Target, a HotDog ACOT-type domain-containing protein from Pseudomonadota: MSKYPIEERNPGERQLTVRVLAMPADTNPSGHIFGGWLMSQVDIAGSIIAMQVADARVATVAVHDFQFEKPVHVGDLVSCYAEVERKGNTSIRVKVEVYAERDRNPHTVGRVAVASITYVGLDENSRPKLIK

Starting binder: SAFEKMLRKVQKEVNKAFQADTPEEIKKKVKEILKKHGLSDKFIDSVAEQIDKPKDSKRGLLLARGEVAQMIYEELADIFS

Here is the predicted structure of the unmutated complex.
């Protein structure tokens, strides 16, 4: 049971980008949801926002400040919210917050991870593209 | 909490280590960080294996970073339980 208040955080102006159910296939042999799987969801979420800002394909350049705060369990509804932190000439830094929700306890909604990721917009030749 | 403070500190240091240029440098820095914080050689070796698995793969290193973060969480949670 989480010690944090269920209403401690809300997504506010952040955009919902990914909502996915954690499945048994996403676990390692010991039954834990893969941290790599979680990271892949985070990267997808960030790229959605970055592509919207760049109006183009993007490449993942760096993952900053990744913080794993709580484990994800099989059956959790995982929701990733993203917002732009910073824009450069060709780059977009996106903050992604990940929440998990468990059906047996409606008060278990809480943040499980937070990350900051930098993406670069790409032109048709896969070269960095200027972002407006 | 003491657990949350230690977790944040270790994960922040490990995040910096993952900025290094090569998987070998990342592995060396992560092992030093974990040893500094008193984690067992057995645990440190298991983390090193996760960094070694994704040869020549930026995608694999991305996924390994997520897995390493989870492993650190679980180990510290066990220690502080």
């Amino acid at each position: 049971m989480s010690k944090y208040p269920i209403e401690e955080r809300n997504p506010g102006e952040r955009q919902l980008t990914v909502r996915v159910l954690a499945m048994p296939a996403d676990t390692n042999p010991s039954g834990h949801i893969f941290g790599g799987w979680l990271m892949s969801q985070v990267d997808i979420a960030g790229s959605i926002i970055a592509m919207q800002v760049a109006d183009a394909r993007v490449a993942t350049v760096a993952v900053h400040d990744f913080q794993f705060e709580k484990p994800v369990h099989v059956g959790d509804l995982v929701s990733c919210y993203a917002e732009v932190e910073r824009k450069g000439n060709t780059s977009i830094r996106v903050k992604v917050e990940v929440y998990a929700e468990r059906d047996r306890n409606p008060h278990t909604v809480g943040r499980v991870a937070v990350a900051s990721i930098t993406y670069v917009g790409l032109d048709e030749n896969s070269r960095p593209k200027l972002i407006k | 909490s003491a657990f949350e403070k230690m977790l944040r500190k270790v994960q922040k240091e490990v995040n910096k280590a993952f900025q290094a240029d090569t998987p070998e440098e990342i592995k060396k820095k992560v092992k030093e960080i974990l040893k500094k914080h008193g984690l067992s050689d057995k645990f440190i070796d298991s983390v090193a294996e996760q960094i070694d698995k994704p040869k020549d793969s930026k995608r694999g290193l991305l996924l390994a970073r997520g897995e390493v973060a989870q492993m650190i969480y679980e180990e510290l949670a066990d220690i502080f339980s």

All structures and binding outcomes here are computed predictions, not laboratory measurements.

## Round 1

Problem: What happens with aspartate in place of Glu67 and leucine in place of Tyr73, both in the binder's fourth helix?

Solution: Predicted affinity falls sharply, with no reliable pose. Glu67 touched the target's Phe34 and hydrogen-bonded to its Gly35 backbone, while Tyr73 lay against target residues Phe68 through Pro71. Either smaller side chain may fall short. The starting design remains the baseline.

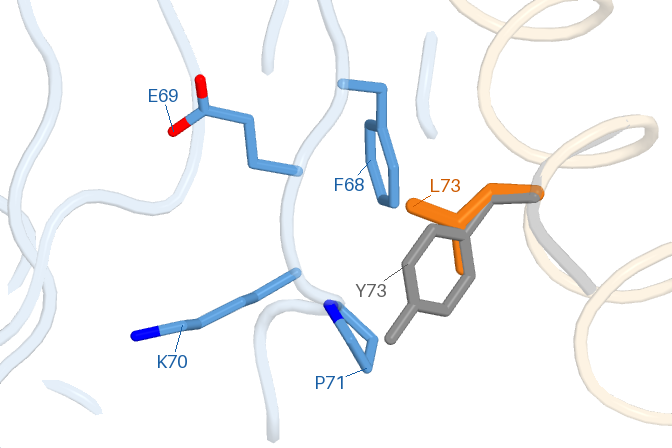
Leucine in place of Tyr73, overlaid on the earlier pose near target Phe68 through Pro71, with the old side chain gray, the new orange and the target blue. Each close-up shows one of several predicted models, with close polar atoms joined by dashes; only those that persist from model to model count as bonds in the text.

## Round 2

Problem: How does methionine fare in place of Gln11, in the binder's first helix?

Solution: It is predicted to be very damaging, and placement becomes uncertain. Gln11 touched the target's Phe68 and hydrogen-bonded to its backbone, a bond methionine probably cannot replace.

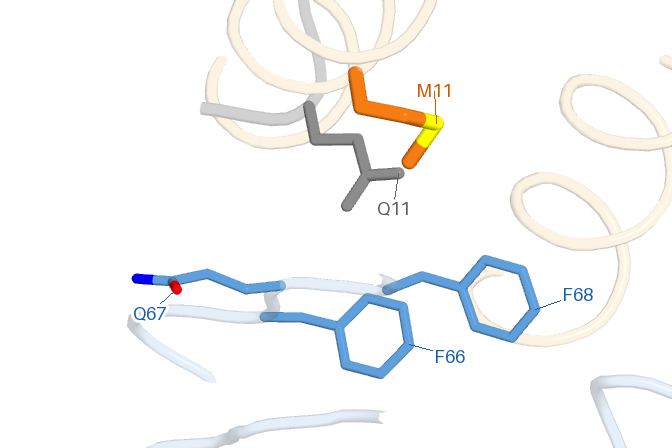
Methionine in place of Gln11, near target Phe66, Gln67 and Phe68.

## Round 3

Problem: What about lysine in place of Glu4 and arginine in place of Asn15, both in helix 1?

Solution: The modelled interface deteriorates severely, leaving no dependable pose. Glu4 had no steady contact, whereas Asn15 touched the target's Asp65 and Phe66 and bonded to the latter's backbone. Losing that compact amide is the likelier, though unisolated, cause.

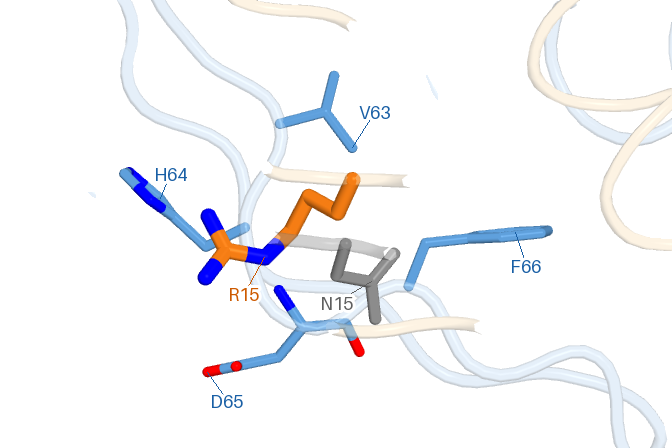
Arginine in place of Asn15, near target Val63 through Phe66.

## Round 4

Problem: What does proline do in place of Arg8?

Solution: It is computed to be unfavorable. Arg8 only grazed the target's Gln67, and proline makes no steady contact. Lacking a backbone NH, it may also distort helix 1.

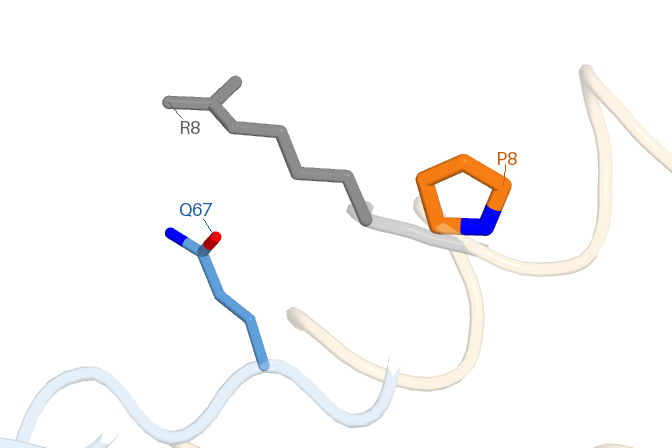
Proline in place of Arg8, near target Gln67.

## Round 5

Problem: What follows from glutamate in place of Gln11 and leucine in place of Asn15?

Solution: The modelled interaction gets far weaker, with no trustworthy pose. Both original amides bonded to the target's backbone, at Phe68 and Phe66 respectively. Neither new side chain normally donates hydrogen bonds, which may explain the loss.

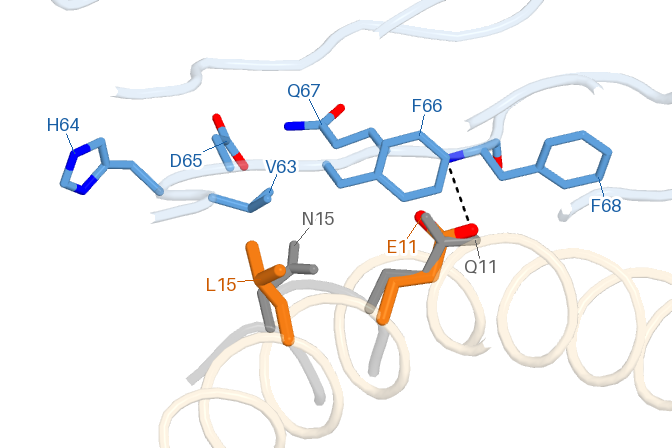
Glutamate in place of Gln11 and leucine in place of Asn15, along target Val63 through Phe68.

## Round 6

Problem: How does helix 4 respond to lysine in place of Arg59 and alanine in place of Gln70?

Solution: Predicted affinity falls steeply, and the binder cannot be placed reliably. Arg59 formed a salt bridge with the target's Asp43, and Gln70 touched its Gly35 and Phe68. Lysine keeps the charge and alanine removes bulk, but their effects cannot be separated.

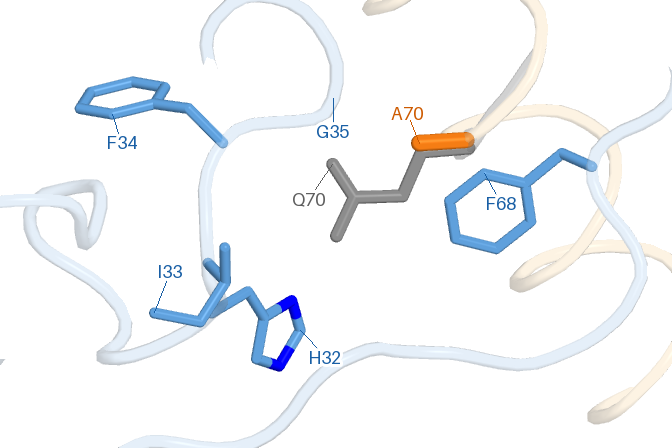
Alanine in place of Gln70, overlaid on the earlier pose near target Phe34, Gly35 and Phe68.

## Round 7

Problem: What if lysine in place of Arg59 comes with asparagine in place of Arg65?

Solution: The pair is computed to be unfavorable. Lysine retains the salt bridge to the target's Asp43. Arg65 touched the target's Val63 and bonded to its backbone, while the shorter asparagine just brushes it. Either mutation could be responsible.

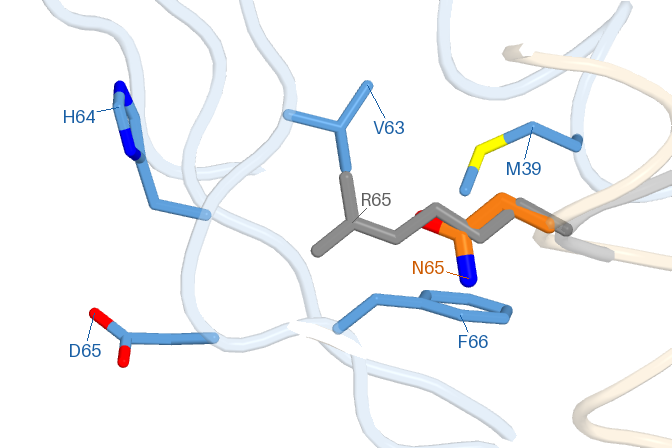
Asparagine in place of Arg65, near target Met39 and Val63.

## Round 8

Problem: What comes of leucine in place of Gln70 and tyrosine in place of Glu74, both in helix 4?

Solution: The modelled interface improves, and this becomes the baseline. Leucine keeps the contacts with target Gly35 and Phe68 and adds Phe34. Tyrosine trades a hydrogen bond to target His32 for packing against His32 and Pro71, whose rings plausibly suit an aromatic neighbor. The binder's Glu67 also gains a bond to target Asn28. Neither mutation can be credited alone.

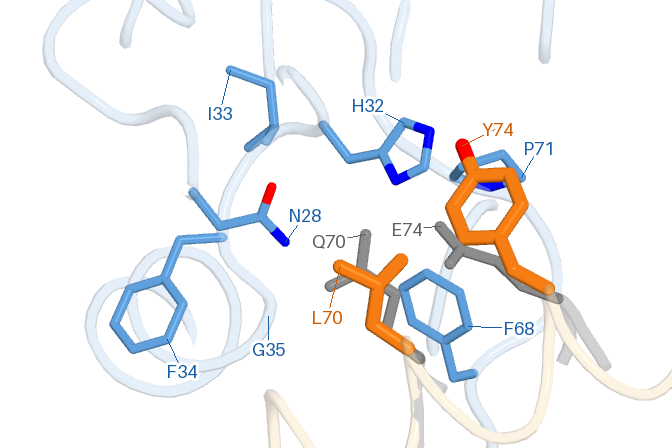
Leucine in place of Gln70 and tyrosine in place of Glu74, near target His32, Phe34, Phe68 and Pro71.

## Round 9

Problem: Does arginine in place of Lys12, in helix 1, matter?

Solution: It is predicted to be tolerated, with little change. Lys12 had no steady contact, and the similarly charged arginine only skims the target's Gln67. The baseline keeps lysine.

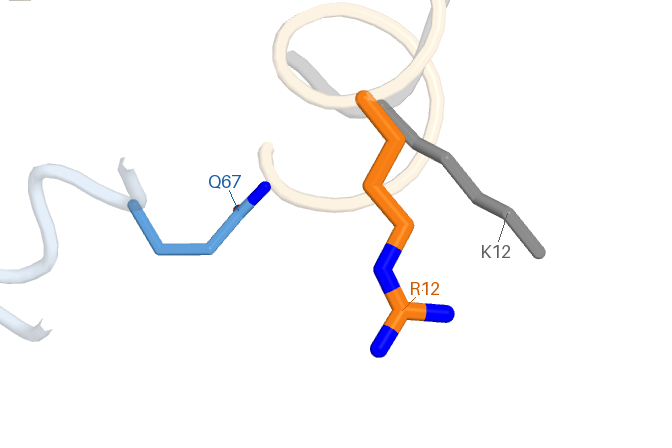
Arginine in place of Lys12, near target Gln67.

## Round 10

Problem: What is the effect of histidine in place of Leu63, in helix 4?

Solution: The modelled interaction gets weaker. Leu63 rested on Gly36 and Ser40 of a target helix. Histidine still touches Gly36 and hydrogen-bonds to Ser40, but that bond apparently does not repay the loss of leucine's nonpolar fit.

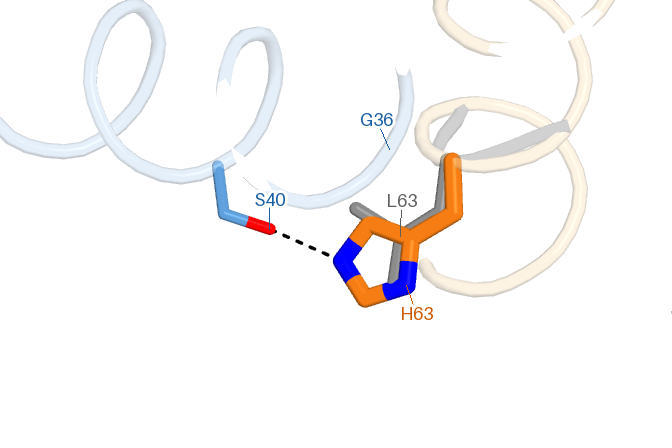
Histidine in place of Leu63, near target Gly36 and Ser40.

## Round 11

Problem: How do glutamate in place of Lys12 and aspartate in place of Glu67 fare?

Solution: Predicted affinity falls. Glu12 hardly reaches the target's Gln67. Asp67 bonds to the target backbone at Gly35 and Gly36 but loses Asn28 and Phe34, and the binder's Asn15 loses contact with target Asp65. Shorter reach at position 67 may be responsible, though the charge reversal at 12 could contribute.

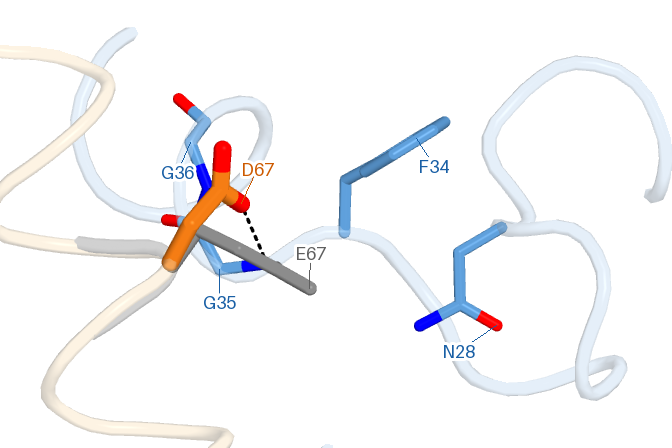
Aspartate in place of Glu67, near target Asn28, Phe34, Gly35 and Gly36.

## Round 12

Problem: What happens with serine in place of Leu70?

Solution: It is predicted to be advantageous and joins Tyr74 in the baseline. Leucine touched the target's Phe34, Gly35 and Phe68, whereas the small, polar serine touches only Phe68. The contacts do not explain the gain.

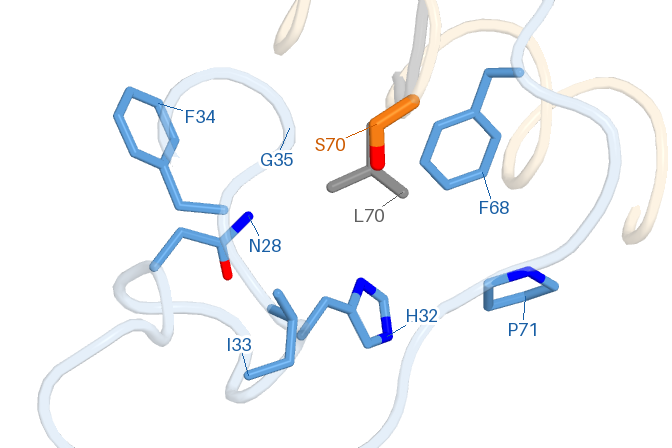
Serine in place of Leu70, near target Phe34, Gly35 and Phe68.

## Round 13

Problem: What about alanine in place of Arg59 and glutamine in place of Glu67?

Solution: The modelled interface deteriorates. Alanine gives up the salt bridge to target Asp43. Glutamine keeps the contacts with target Phe34 and Gly35 but loses the bond to Asn28. Either lost charge could matter.

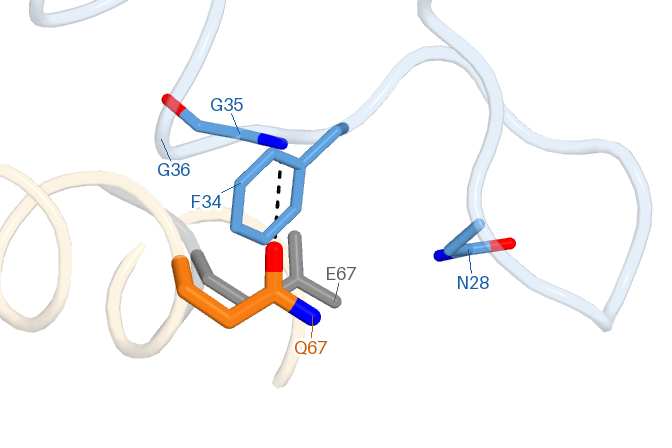
Glutamine in place of Glu67, near target Asn28, Phe34 and Gly35.

## Round 14

Problem: How does isoleucine do in place of Tyr73?

Solution: It is computed to be highly unfavorable, yielding no credible pose. Tyrosine spanned the target's Phe68, Glu69, Lys70 and Pro71. Together with round 1, this suggests that a branched aliphatic side chain cannot replace the broad ring.

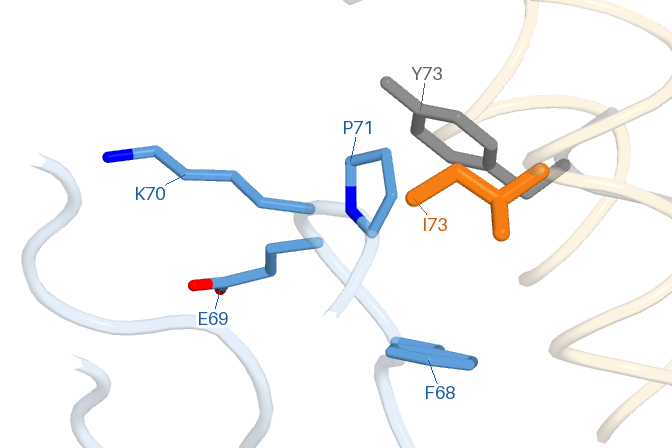
Isoleucine in place of Tyr73, near target Phe68 through Pro71.

## Round 15

Problem: What does glutamate in place of Arg65 change?

Solution: Predicted affinity is about level, and the baseline keeps arginine. Glutamate leaves the target's Val63 and touches Met39. The binder's Asn15 shifts from target Asp65 and Phe66 to His64 and the Val63 backbone, and its Arg8 settles against target Gln67. This rearrangement may offset the lost contacts.

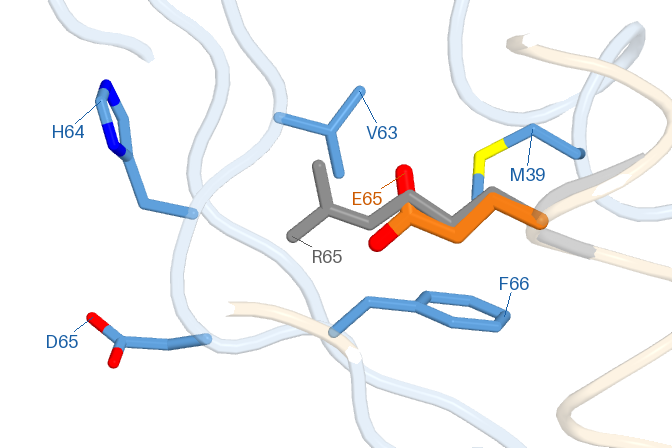
Glutamate in place of Arg65, near target Met39 and Val63.

## Round 16

Problem: What results from methionine in place of Gly66, in helix 4?

Solution: The modelled interaction gets much weaker. Glycine lay lightly against the target's Gly35, Gly36, Met39 and Phe66. Methionine presses on Gly35, Leu38, Met39, Phe66 and Phe68, and the binder's Leu62 and Leu63 gain contacts too. However, its Asn15 loses target Asp65 and its Glu67 loses target Asn28, suggesting that the added bulk disturbs a close fit.

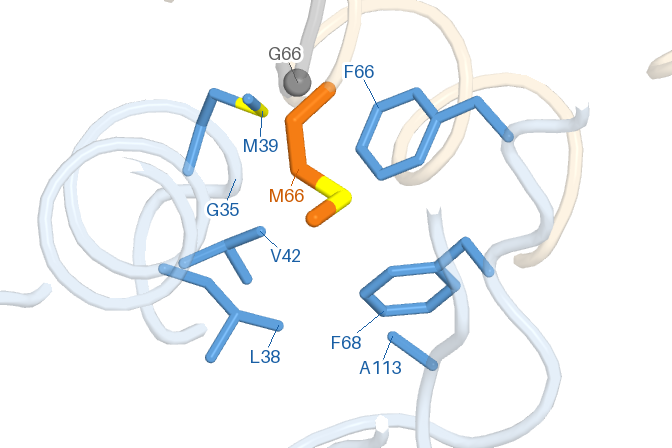
Methionine in place of Gly66, near target Gly35, Leu38, Met39, Phe66 and Phe68.

## Round 17

Problem: How do threonine in place of Leu63 and methionine in place of Tyr74 perform?

Solution: Together they are predicted to be damaging. The shorter threonine keeps target Gly36 but loses Ser40. Methionine, like tyrosine, touches target His32 and Pro71, though without a ring. Poorer packing at either site is plausible.

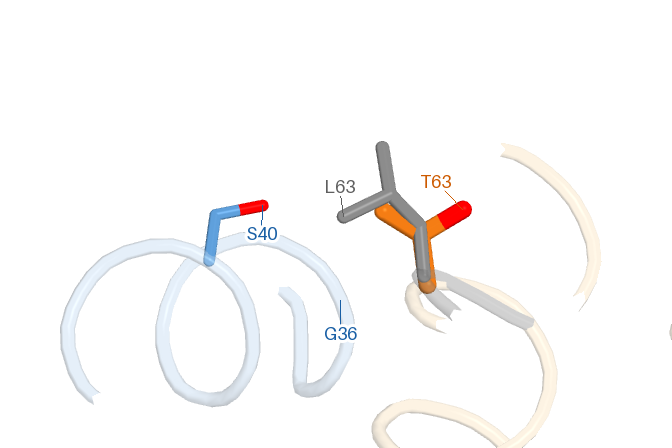
Threonine in place of Leu63, near target Gly36 and Ser40.

## Round 18

Problem: What follows from valine in place of Arg59 and leucine in place of Tyr74?

Solution: Predicted affinity falls drastically, and no pose is dependable. Valine cannot form a salt bridge with target Asp43, and leucine offers no ring to target His32 and Pro71. Their shares of the loss are unknown.

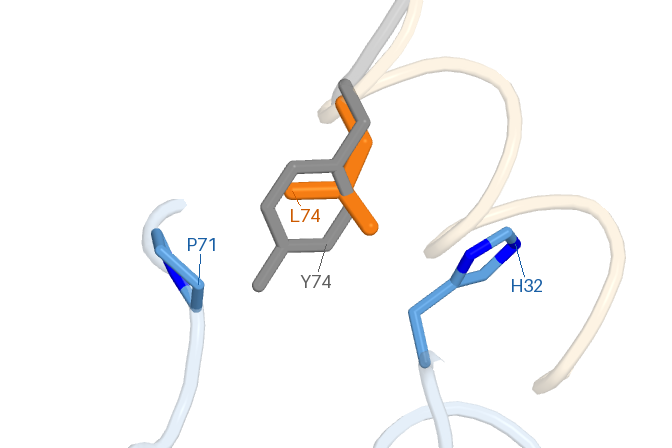
Leucine in place of Tyr74, near target His32 and Pro71.

## What this target wants

The best design comes from round 12, with serine in place of Gln70 and tyrosine in place of Glu74. It is predicted to bind far better than the start, with a confidently modelled interface.

Final binder: SAFEKMLRKVQKEVNKAFQADTPEEIKKKVKEILKKHGLSDKFIDSVAEQIDKPKDSKRGLLLARGEVASMIYYELADIFS

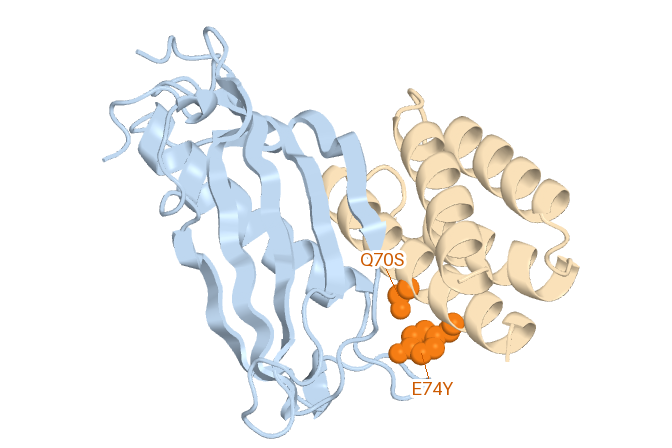
The final complex, with the target pale blue, the binder pale orange and the side chains that differ from the start as orange spheres.

In helix 1, the predictions favor the amides Gln11 and Asn15, which bond to the target's strand backbone at Phe68 and Phe66. In helix 4, they favor leucine at 63 against target Gly36 and Ser40, glycine at 66, serine over leucine at 70, and tyrosine at 73 across target Phe68 through Pro71. The binder's Leu62 and Ala69 add packing but are never varied.

They also support Arg59 opposite target Asp43, Glu67 reaching target Asn28, Phe34 and Gly35, and Tyr74 against target His32 and Pro71, although these positions change only in paired mutations. Binder position 12 tolerates arginine, and 65 tolerates glutamate.

The predictions argue against proline at binder position 8, losing the helix 1 amides, histidine at 63, bulk at 66 and aliphatic replacements at 73. More contacts do not by themselves mean higher predicted affinity.